# Mutating a minibinder against a halobacterial output domain

The target was the Halobacterial output domain-containing protein from Halobacteriales.

Target sequence: MRRRVTDGGNSVDPTDRTAVRDHLERFSGSGTVTETDDGTLRADFSGRTHVAVAPDGTLDTGMPLHSFAGTPERLVFDHDSGELRAELDGESVYVFRRP

Starting binder sequence: SHFKSARDLLRHIKDALEEFLEELKEMPELVDWFKENLIDYLKETLPLMDRYGAAQFVQDQAKYILNEIDGMTADDLIKDTEALVDAIKKAIN

The two are predicted to dock like this:
Amino acid sequence: MRRRVTDGGNSVDPTDRTAVRDHLERFSGSGTVTETDDGTLRADFSGRTHVAVAPDGTLDTGMPLHSFAGTPERLVFDHDSGELRAELDGESVYVFRRP
Amino acid sequence: SHFKSARDLLRHIKDALEEFLEELKEMPELVDWFKENLIDYLKETLPLMDRYGAAQFVQDQAKYILNEIDGMTADDLIKDTEALVDAIKKAIN
Repeated sequence: MRRRVTDGGNSVDPTDRTAVRDHLERFSGSGTVTETDDGTLRADFSGRTHVAVAPDGTLDTGMPLHSFAGTPERLVFDHDSGELRAELDGESVYVFRRP
Repeated sequence: SHFKSARDLLRHIKDALEEFLEELKEMPELVDWFKENLIDYLKETLPLMDRYGAAQFVQDQAKYILNEIDGMTADDLIKDTEALVDAIKKAIN
């Protein structure tokens, strides 16, 4: 079933801009990811919310109840469930759910 | 991260919940998404409330929401979250 190690395919170094962009586009839809002047990659969900990943890996989301997890070591995209997890020390410290 | 007191923690939570209520009132059709967000938030903040010694009636309202949230309409969610905000305001007054 799962050939890739849990952290190999859907688990992304948040500073790896190519991987982050690819996963954000899969997560939010092709053409929904933009890059800001400071290099932040931003996925927009029809104006209702967003996910933004800064070049240093800092995660920012538009969820109504913001939970700033700082700079996670990994971002884990579960495209089937619509969940994005921020991980620190191998544990999930934040979960974003797309609307 | 680190709060100076129960009062400081509760003020932070109150501000977040007021923002949540504003958004929910604007998009009540997304109530299920708001429920998921609030569940995660209360599960994260209840242990903090306990650790910092926040008033029990505030913690009880948060627990009530967690227990009943699956069956709430958007109006129910608004009403019961407003009750939590009011409880917090009373506790930090």

Every structure and binding outcome described here was predicted by computation, not measured.

## Variant 1

With p.Leu17Ile/p.Leu30Trp/p.Phe34Ile, predicted binding was essentially unchanged. The mutations exchanged hydrophobic side chains in the binder's first helix, the following loop and the second helix. Neither this variant nor the starting binder could be placed reliably on the target, leaving no contacts to compare. The starting sequence remained the working design.

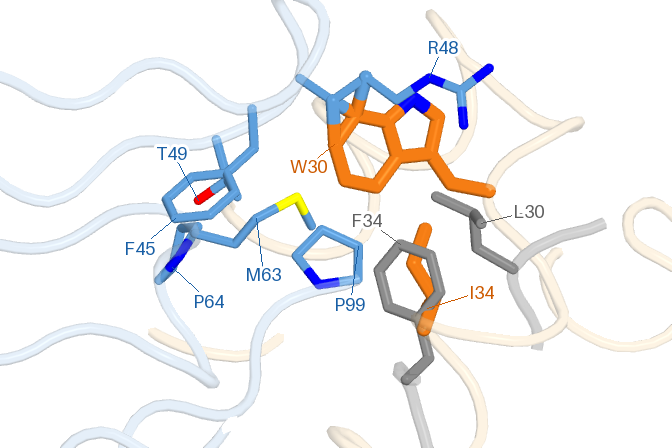
Close-up of p.Leu30Trp/p.Phe34Ile, with old side chains gray, new ones orange and target residues, including Arg48, Pro64 and Pro99, blue. Here and below, any dashes link polar atoms that lie close in one sampled model; the text counts only contacts that most of the models share.

## Variant 2

The pair p.Ala16Tyr/p.Asp40Ser was predicted to be harmful. It added a bulky ring to the binder's first helix and removed a negative charge from the second. Docking remained uncertain, so contacts could not explain the decline, and both mutations were dropped.

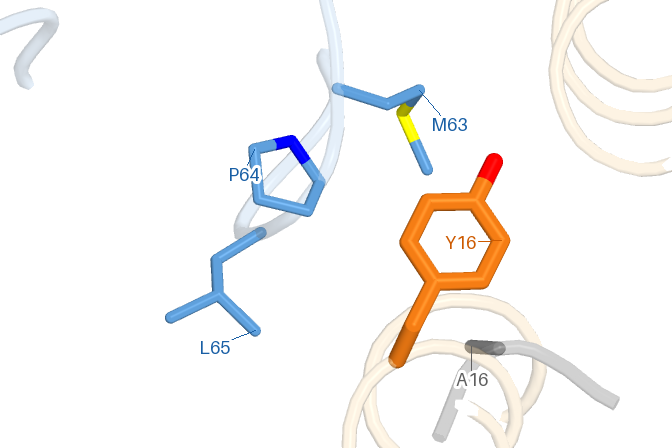
The p.Ala16Tyr site with target Met63, Pro64 and Leu65.

## Variant 3

On its own, p.Asp40Glu was predicted to be harmless, though of no real benefit. The longer acidic side chain on the binder's second helix formed a salt bridge with target Arg97, on a strand. Despite this sensible charge pairing, the variant was not kept.

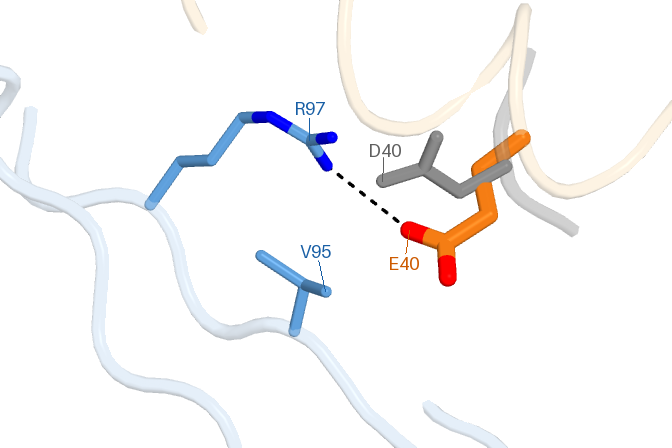
The p.Asp40Glu site with target Val95 and Arg97.

## Variant 4

Predicted binding was stronger with p.Phe20Tyr. Whereas the phenylalanine version had no dependable placement, Tyr20 on the binder's first helix rested against Leu65 in a target loop. The added hydroxyl may suit a partly exposed site, where the ring can cover a leucine while its tip stays solvated. This variant became the working design.

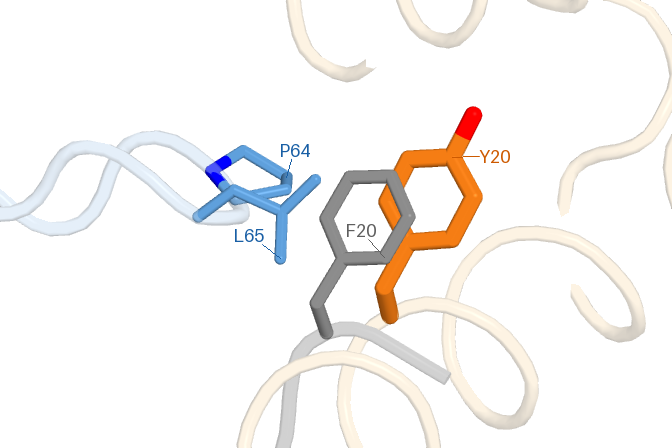
The p.Phe20Tyr site with target Pro64 and Leu65.

## Variant 5

The combination p.Glu36Val/p.Asp80Val was predicted to be helpful and was carried forward. On the binder's second helix, Val36 lay against target Arg97 as the glutamate had, plausibly suiting the arginine's aliphatic stem. Position 80, in the fourth helix, had no persistent target contact in either form.

Elsewhere, binder Tyr20 reached target Pro64, and binder Asn37 shifted from target Met63 to Pro64. Binder Glu26 replaced Glu29 as a salt-bridge partner of target Arg48, while binder Leu30 left that arginine. Neither mutation could be credited alone.

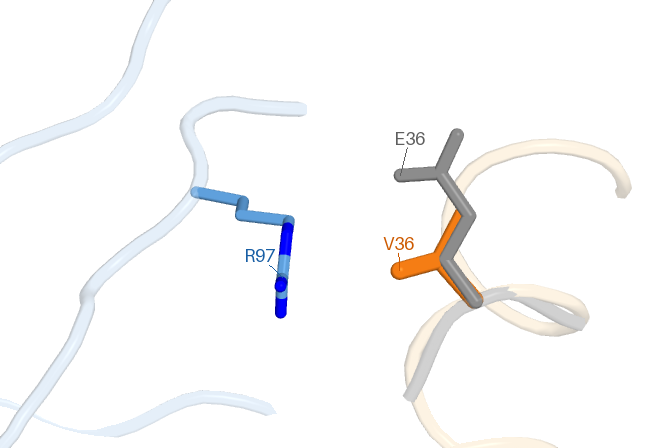
The p.Glu36Val site with target Arg97.

## Variant 6

The reversion p.Tyr20Phe made predicted binding weaker. Binder Tyr20 had covered both Pro64 and Leu65 of the target; phenylalanine kept only Leu65, with binder Glu23 now meeting Pro64. Because only the hydroxyl differed, it probably helped seat the ring, although no hydrogen bond to the target appeared for it. Tyr20 stayed.

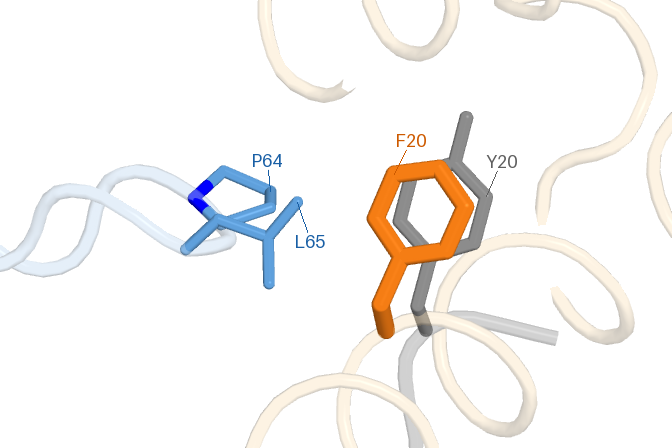
The p.Tyr20Phe site with target Pro64 and Leu65.

## Variant 7

For p.Tyr20Arg/p.Leu30Ala, predicted binding was much weaker, and the variant was discarded. Binder Tyr20 had lain across target Pro64 and Leu65, and the binder's loop residue Leu30 against target Pro99. Afterwards the complex had no reliable arrangement. A flexible cation and a methyl group were presumably poor cover for these nonpolar surfaces.

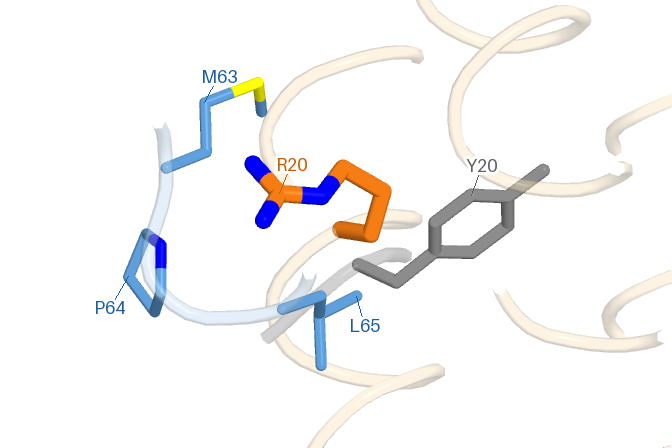
The p.Tyr20Arg site with target Met63, Pro64 and Leu65.

## Variant 8

Next, p.Trp33Phe/p.Asp40Tyr was predicted to be very harmful. Trp33, on the binder's second helix, had spanned target Thr49, Met63, Pro64, Arg98 and Pro99 and hydrogen-bonded to the backbone of target Arg97. Binder Asp40 had paired with that arginine's charge. Phenylalanine has no side-chain donor and tyrosine lacks the acid's charge, so either change might explain why docking became uncertain. Neither was retained.

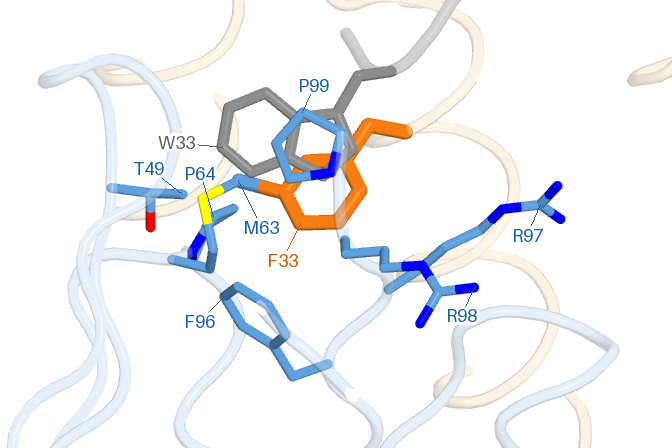
The p.Trp33Phe site with target Thr49, Met63, Pro64 and Arg97 to Pro99.

## Variant 9

Predicted binding became far weaker with p.Met27Leu/p.Tyr41Phe. Met27, in the binder's loop, had leaned on target Arg48, and Tyr41, on its second helix, on target Leu65 and His66. Both substitutions looked conservative, yet no trustworthy complex remained. Losing methionine's flexibility or tyrosine's hydroxyl could have mattered, and the working design kept both.

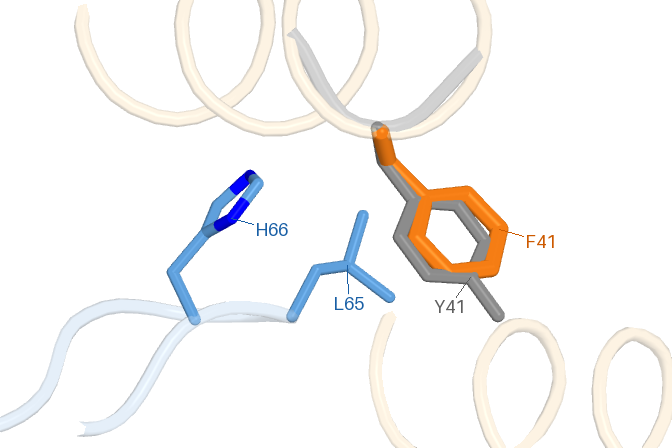
The p.Tyr41Phe site with target Leu65 and His66, overlaid on the earlier design's pose.

## Variant 10

The triple mutation p.Tyr20Glu/p.Glu23Met/p.Glu26Tyr was predicted to be severely harmful and was set aside. On the binder's first helix, it replaced the ring over target Pro64 and Leu65 with an acid. It also removed Glu23, which had grazed target Arg48 and Pro64, and Glu26, which had formed a salt bridge with Arg48. The binder lost its defined position, perhaps because charged and nonpolar groups now faced the wrong partners.

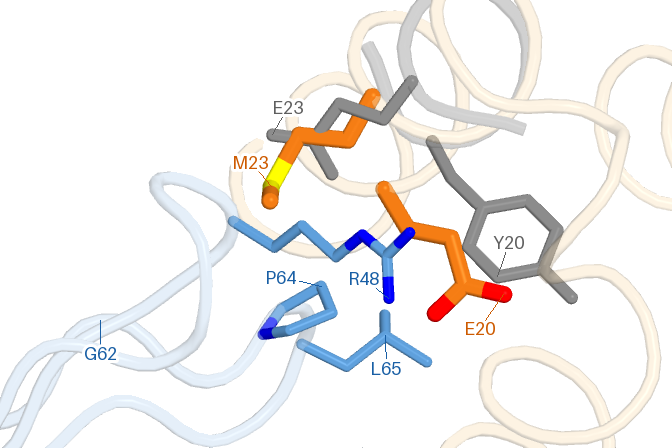
The p.Tyr20Glu/p.Glu23Met sites with target Arg48, Pro64 and Leu65.

## Variant 11

With p.Trp33Tyr/p.Leu38Ile, predicted binding was stronger, giving a new working design. Binder Tyr33 gave up the tryptophan's contacts with target Thr49 and Met63 but kept Pro64, Arg98 and Pro99. It also lay along target Arg97 and preserved the hydrogen bond to its backbone, suggesting that a smaller ring with a donor was sufficient. Binder Ile38, also on the second helix, met target Leu65 as leucine had.

Around target Arg48, binder Glu19 gained side-chain contact and a salt bridge, and binder Glu23 hydrogen-bonded to the backbone, while binder Glu26 and Met27 let go. This rearrangement may have contributed to the gain.

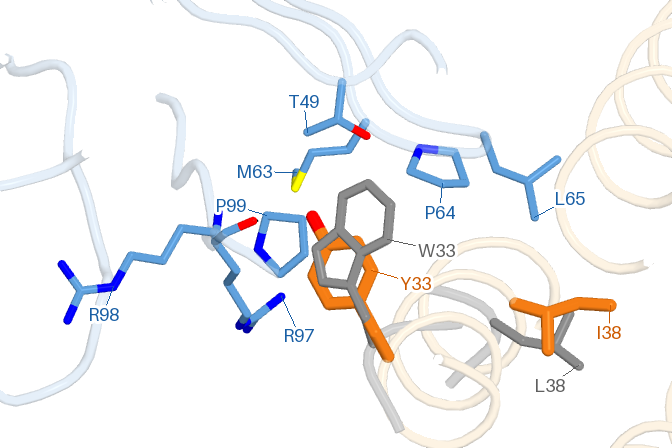
The p.Trp33Tyr/p.Leu38Ile sites with target Pro64, Leu65 and Arg97 to Pro99.

## Variant 12

Introducing p.Tyr20Ser/p.Glu22Val left predicted binding much weaker. Serine was probably too small to replace binder Tyr20 over target Pro64 and Leu65, and valine could not reproduce the salt bridge from binder Glu22 to target Arg48. With both first-helix interactions removed, no convincing placement emerged, and the variant was abandoned.

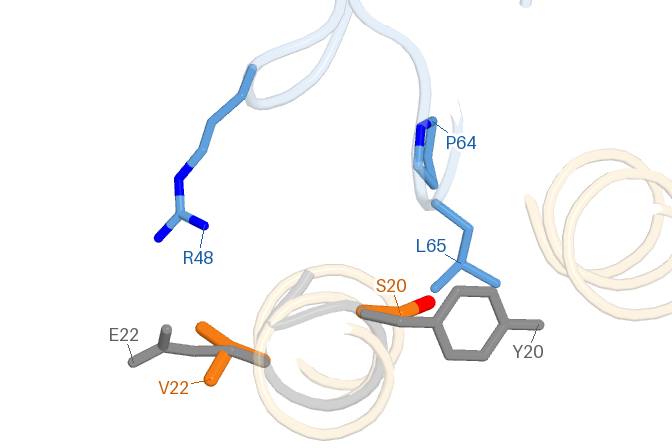
The p.Tyr20Ser/p.Glu22Val sites with target Arg48, Pro64 and Leu65, overlaid on the earlier design's pose.

## Variant 13

The pair p.Tyr33Trp/p.Asn37Pro was predicted to be very harmful and was not adopted. Binder Trp33 recovered its former contacts, including target Thr49 and Met63. Binder Pro37 kept the asparagine's contact with target Pro64 and its backbone hydrogen bond to target His66, but no longer nestled against the histidine. At target Arg48, the interactions of binder Glu19 and Glu23 disappeared and Met27 returned. Tryptophan had been accommodated earlier, so a helix-distorting proline was the likelier cause, though this pair could not establish that.

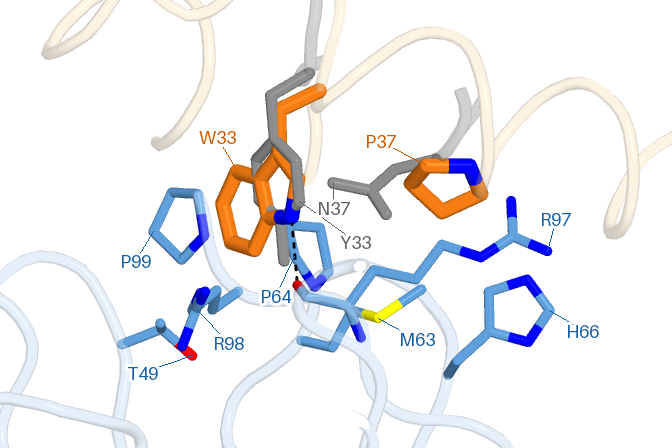
The p.Tyr33Trp/p.Asn37Pro sites with target Met63, Pro64, His66 and Arg97.

## Variant 14

Predicted binding was far weaker for p.Tyr20Phe/p.Phe34Met/p.Ile38Phe. All three binder positions had faced the same target loop: Tyr20 at Pro64 and Leu65, Phe34 at Pro64, and Ile38 at Leu65. The replacements were hydrophobic, yet docking became unreliable, suggesting that shape mattered too. Removing the Tyr20 hydroxyl had already been unfavorable alone, and a ring at 38 may have added crowding. The working design stood.

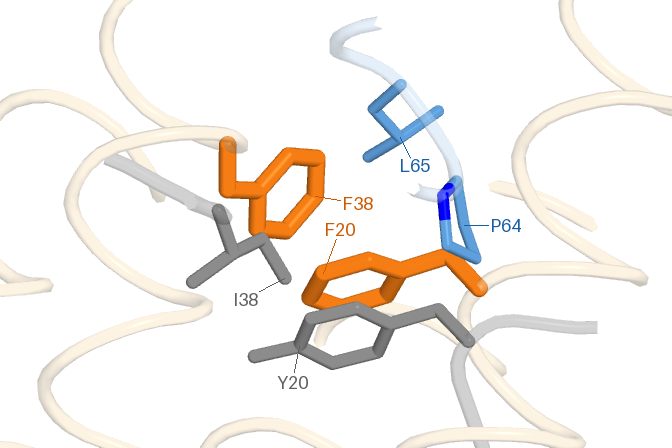
The p.Tyr20Phe/p.Ile38Phe sites with target Pro64 and Leu65.

## Variant 15

In the binder's loop, p.Met27Arg/p.Leu30Ile was predicted to be helpful, and both mutations were carried forward. Arg27 kept the methionine's contact with target Ser46 but lost Gly47. Position 30 exchanged a glancing contact with target Ser46 for one with Pro99.

These modest local changes explained little, and the benefit may have arisen nearby. Binder Glu23 settled against target Gly47, and binder Tyr33 reached target Met63. Binder Asn37 traded nonpolar contact with target Pro64 for a hydrogen bond to its backbone. The salt bridge between binder Asp40 and target Arg97 disappeared, so it was apparently dispensable.

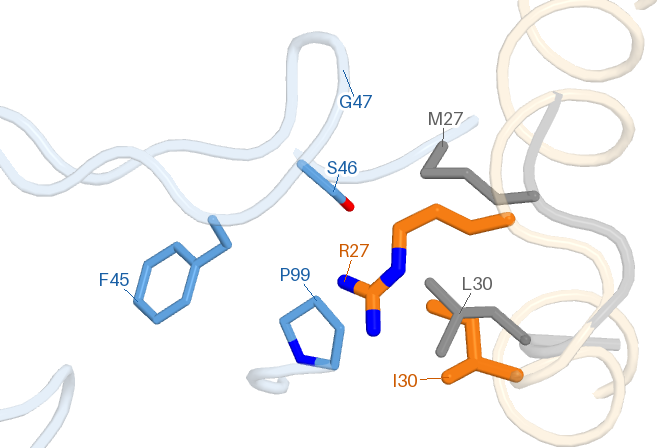
The p.Met27Arg/p.Leu30Ile sites with target Ser46, Gly47 and Pro99.

## Variant 16

With p.Asn37Thr/p.Tyr41Phe, predicted binding was much weaker, and the pair was rejected. Binder Asn37 had hydrogen-bonded to target Arg97 and the Pro64 backbone, while lying against target His66 and bonding to it through its own backbone. Binder Tyr41 had covered target Leu65 and His66. The variant could not be docked with confidence. Threonine probably lacked the amide's reach, but Phe41 had now appeared in two unfavorable pairs and could also have been responsible.

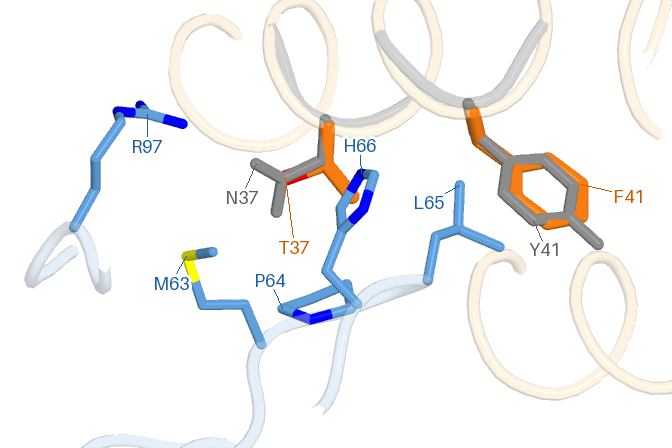
The p.Asn37Thr/p.Tyr41Phe sites with target Pro64, Leu65, His66 and Arg97, overlaid on the earlier design's pose.

## Variant 17

The mutations p.Ile30Leu/p.Ile38Leu/p.Glu44Ser made predicted binding stronger, and this variant became the working design. Binder Leu30 sat more fully against target Pro99 than isoleucine had, and binder Leu38 maintained contact with target Leu65. Ser44, on the binder's second helix, gave up the glutamate's marginal contact with target His66. Binder Glu23 also gained a salt bridge with target Arg48. Both restored leucines showed that the earlier isoleucines were not required, although the contributions could not be separated.

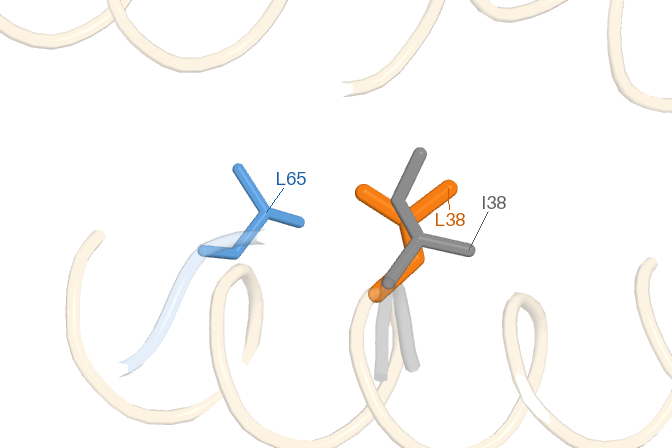
The p.Ile38Leu site with target Leu65.

## Variant 18

For p.Glu19Asp/p.Asn37Gln, the predicted effect was very harmful. Binder Asp19 still touched target Arg48, as the glutamate had. Binder Gln37 lay against target Met63, Pro64 and His66 and kept the backbone bond to His66, but lost the asparagine's hydrogen bonds to Pro64 and Arg97. Binder Tyr41 gained contact with target His66, whereas binder Tyr33 left target Met63 and binder Val36 left target Arg97. The longer amide may have been out of register, though Asp19 could not be excluded. Neither mutation was kept.

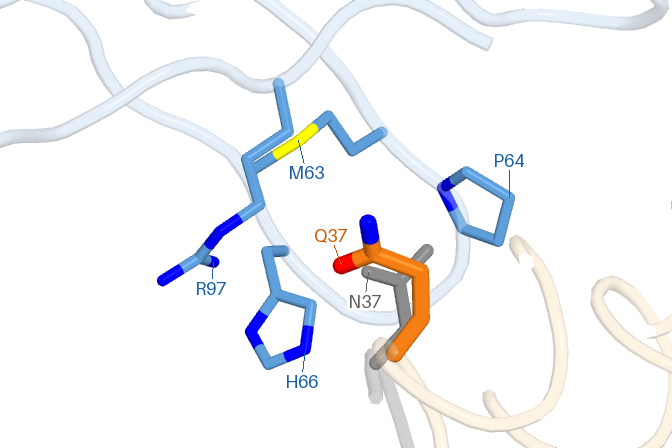
The p.Asn37Gln site with target Met63, Pro64, His66 and Arg97.

## Variant 19

By itself, p.Asn37Pro made predicted binding far weaker. Proline merely rested against target Pro64, losing the asparagine's hydrogen bonds to target Pro64, His66 and Arg97. Binder Glu23 also lost its hold on target Gly47 and the Arg48 backbone, and binder Tyr33 left target Met63. Proline lacks the amide and may have distorted the second helix, which could explain these wider losses. Asn37 stayed.

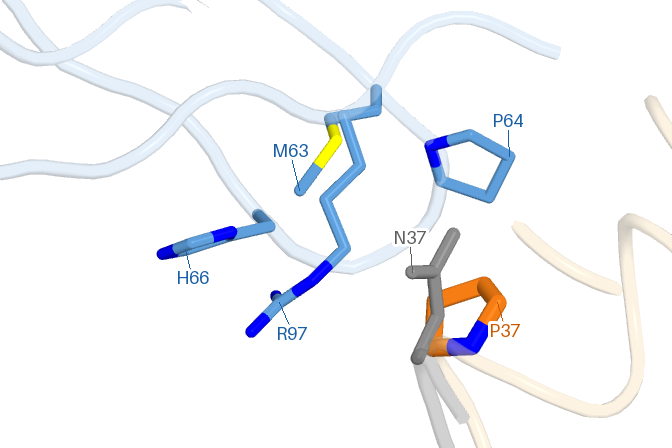
The p.Asn37Pro site with target Met63, Pro64, His66 and Arg97.

## The final design

The best design was variant 17, which differed from the start by p.Phe20Tyr/p.Met27Arg/p.Trp33Tyr/p.Glu36Val/p.Glu44Ser/p.Asp80Val. Its predicted binding was far stronger than the starting binder's, and its interface was modelled with confidence.

Final binder sequence: SHFKSARDLLRHIKDALEEYLEELKERPELVDYFKVNLIDYLKSTLPLMDRYGAAQFVQDQAKYILNEIDGMTADDLIKVTEALVDAIKKAIN

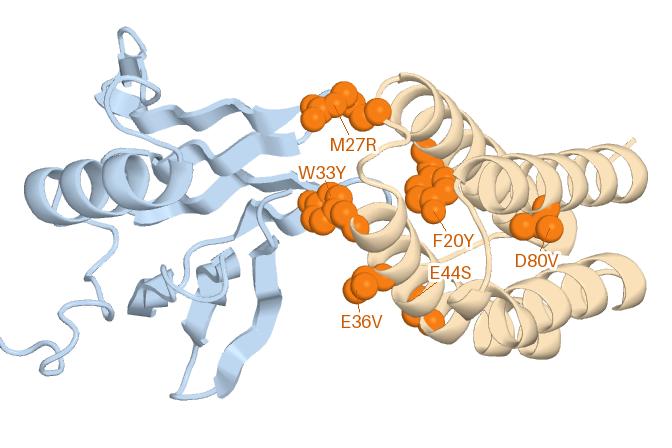
The whole final complex, with the target pale blue, the binder pale orange and side chains that differ from the start as orange spheres.

## What this target wants from a binder

The predictions favored close-fitting cover for the target's Pro64 and Leu65, supplied by binder Tyr20, Phe34, Leu38 and Tyr41. Tyrosine outperformed phenylalanine at 20 in direct comparisons, while position 38 accepted leucine or isoleucine.

Toward the target's C terminus, they favored an aromatic side chain with a hydrogen-bond donor at binder position 33, reaching the backbone of target Arg97. Tyrosine served in the best design, flanked by binder Leu30 on target Pro99 and binder Val36 on target Arg97. Binder position 37 appeared to need asparagine, whose short amide helped link the target's Pro64, His66 and Arg97.

Around target Arg48, the models favored acidic side chains from the binder's first helix, with Glu22 and Glu23 forming salt bridges and Glu19 lying alongside. A salt bridge from binder position 40 seemed optional.

The clearest binder changes to avoid, according to the predictions, were proline at 37 and loss of the Tyr20 hydroxyl. Small or charged residues at 20, phenylalanine at 33, 38 or 41, threonine or glutamine at 37, and removal of the acids facing target Arg48 were also disfavored, but only in combination with other mutations.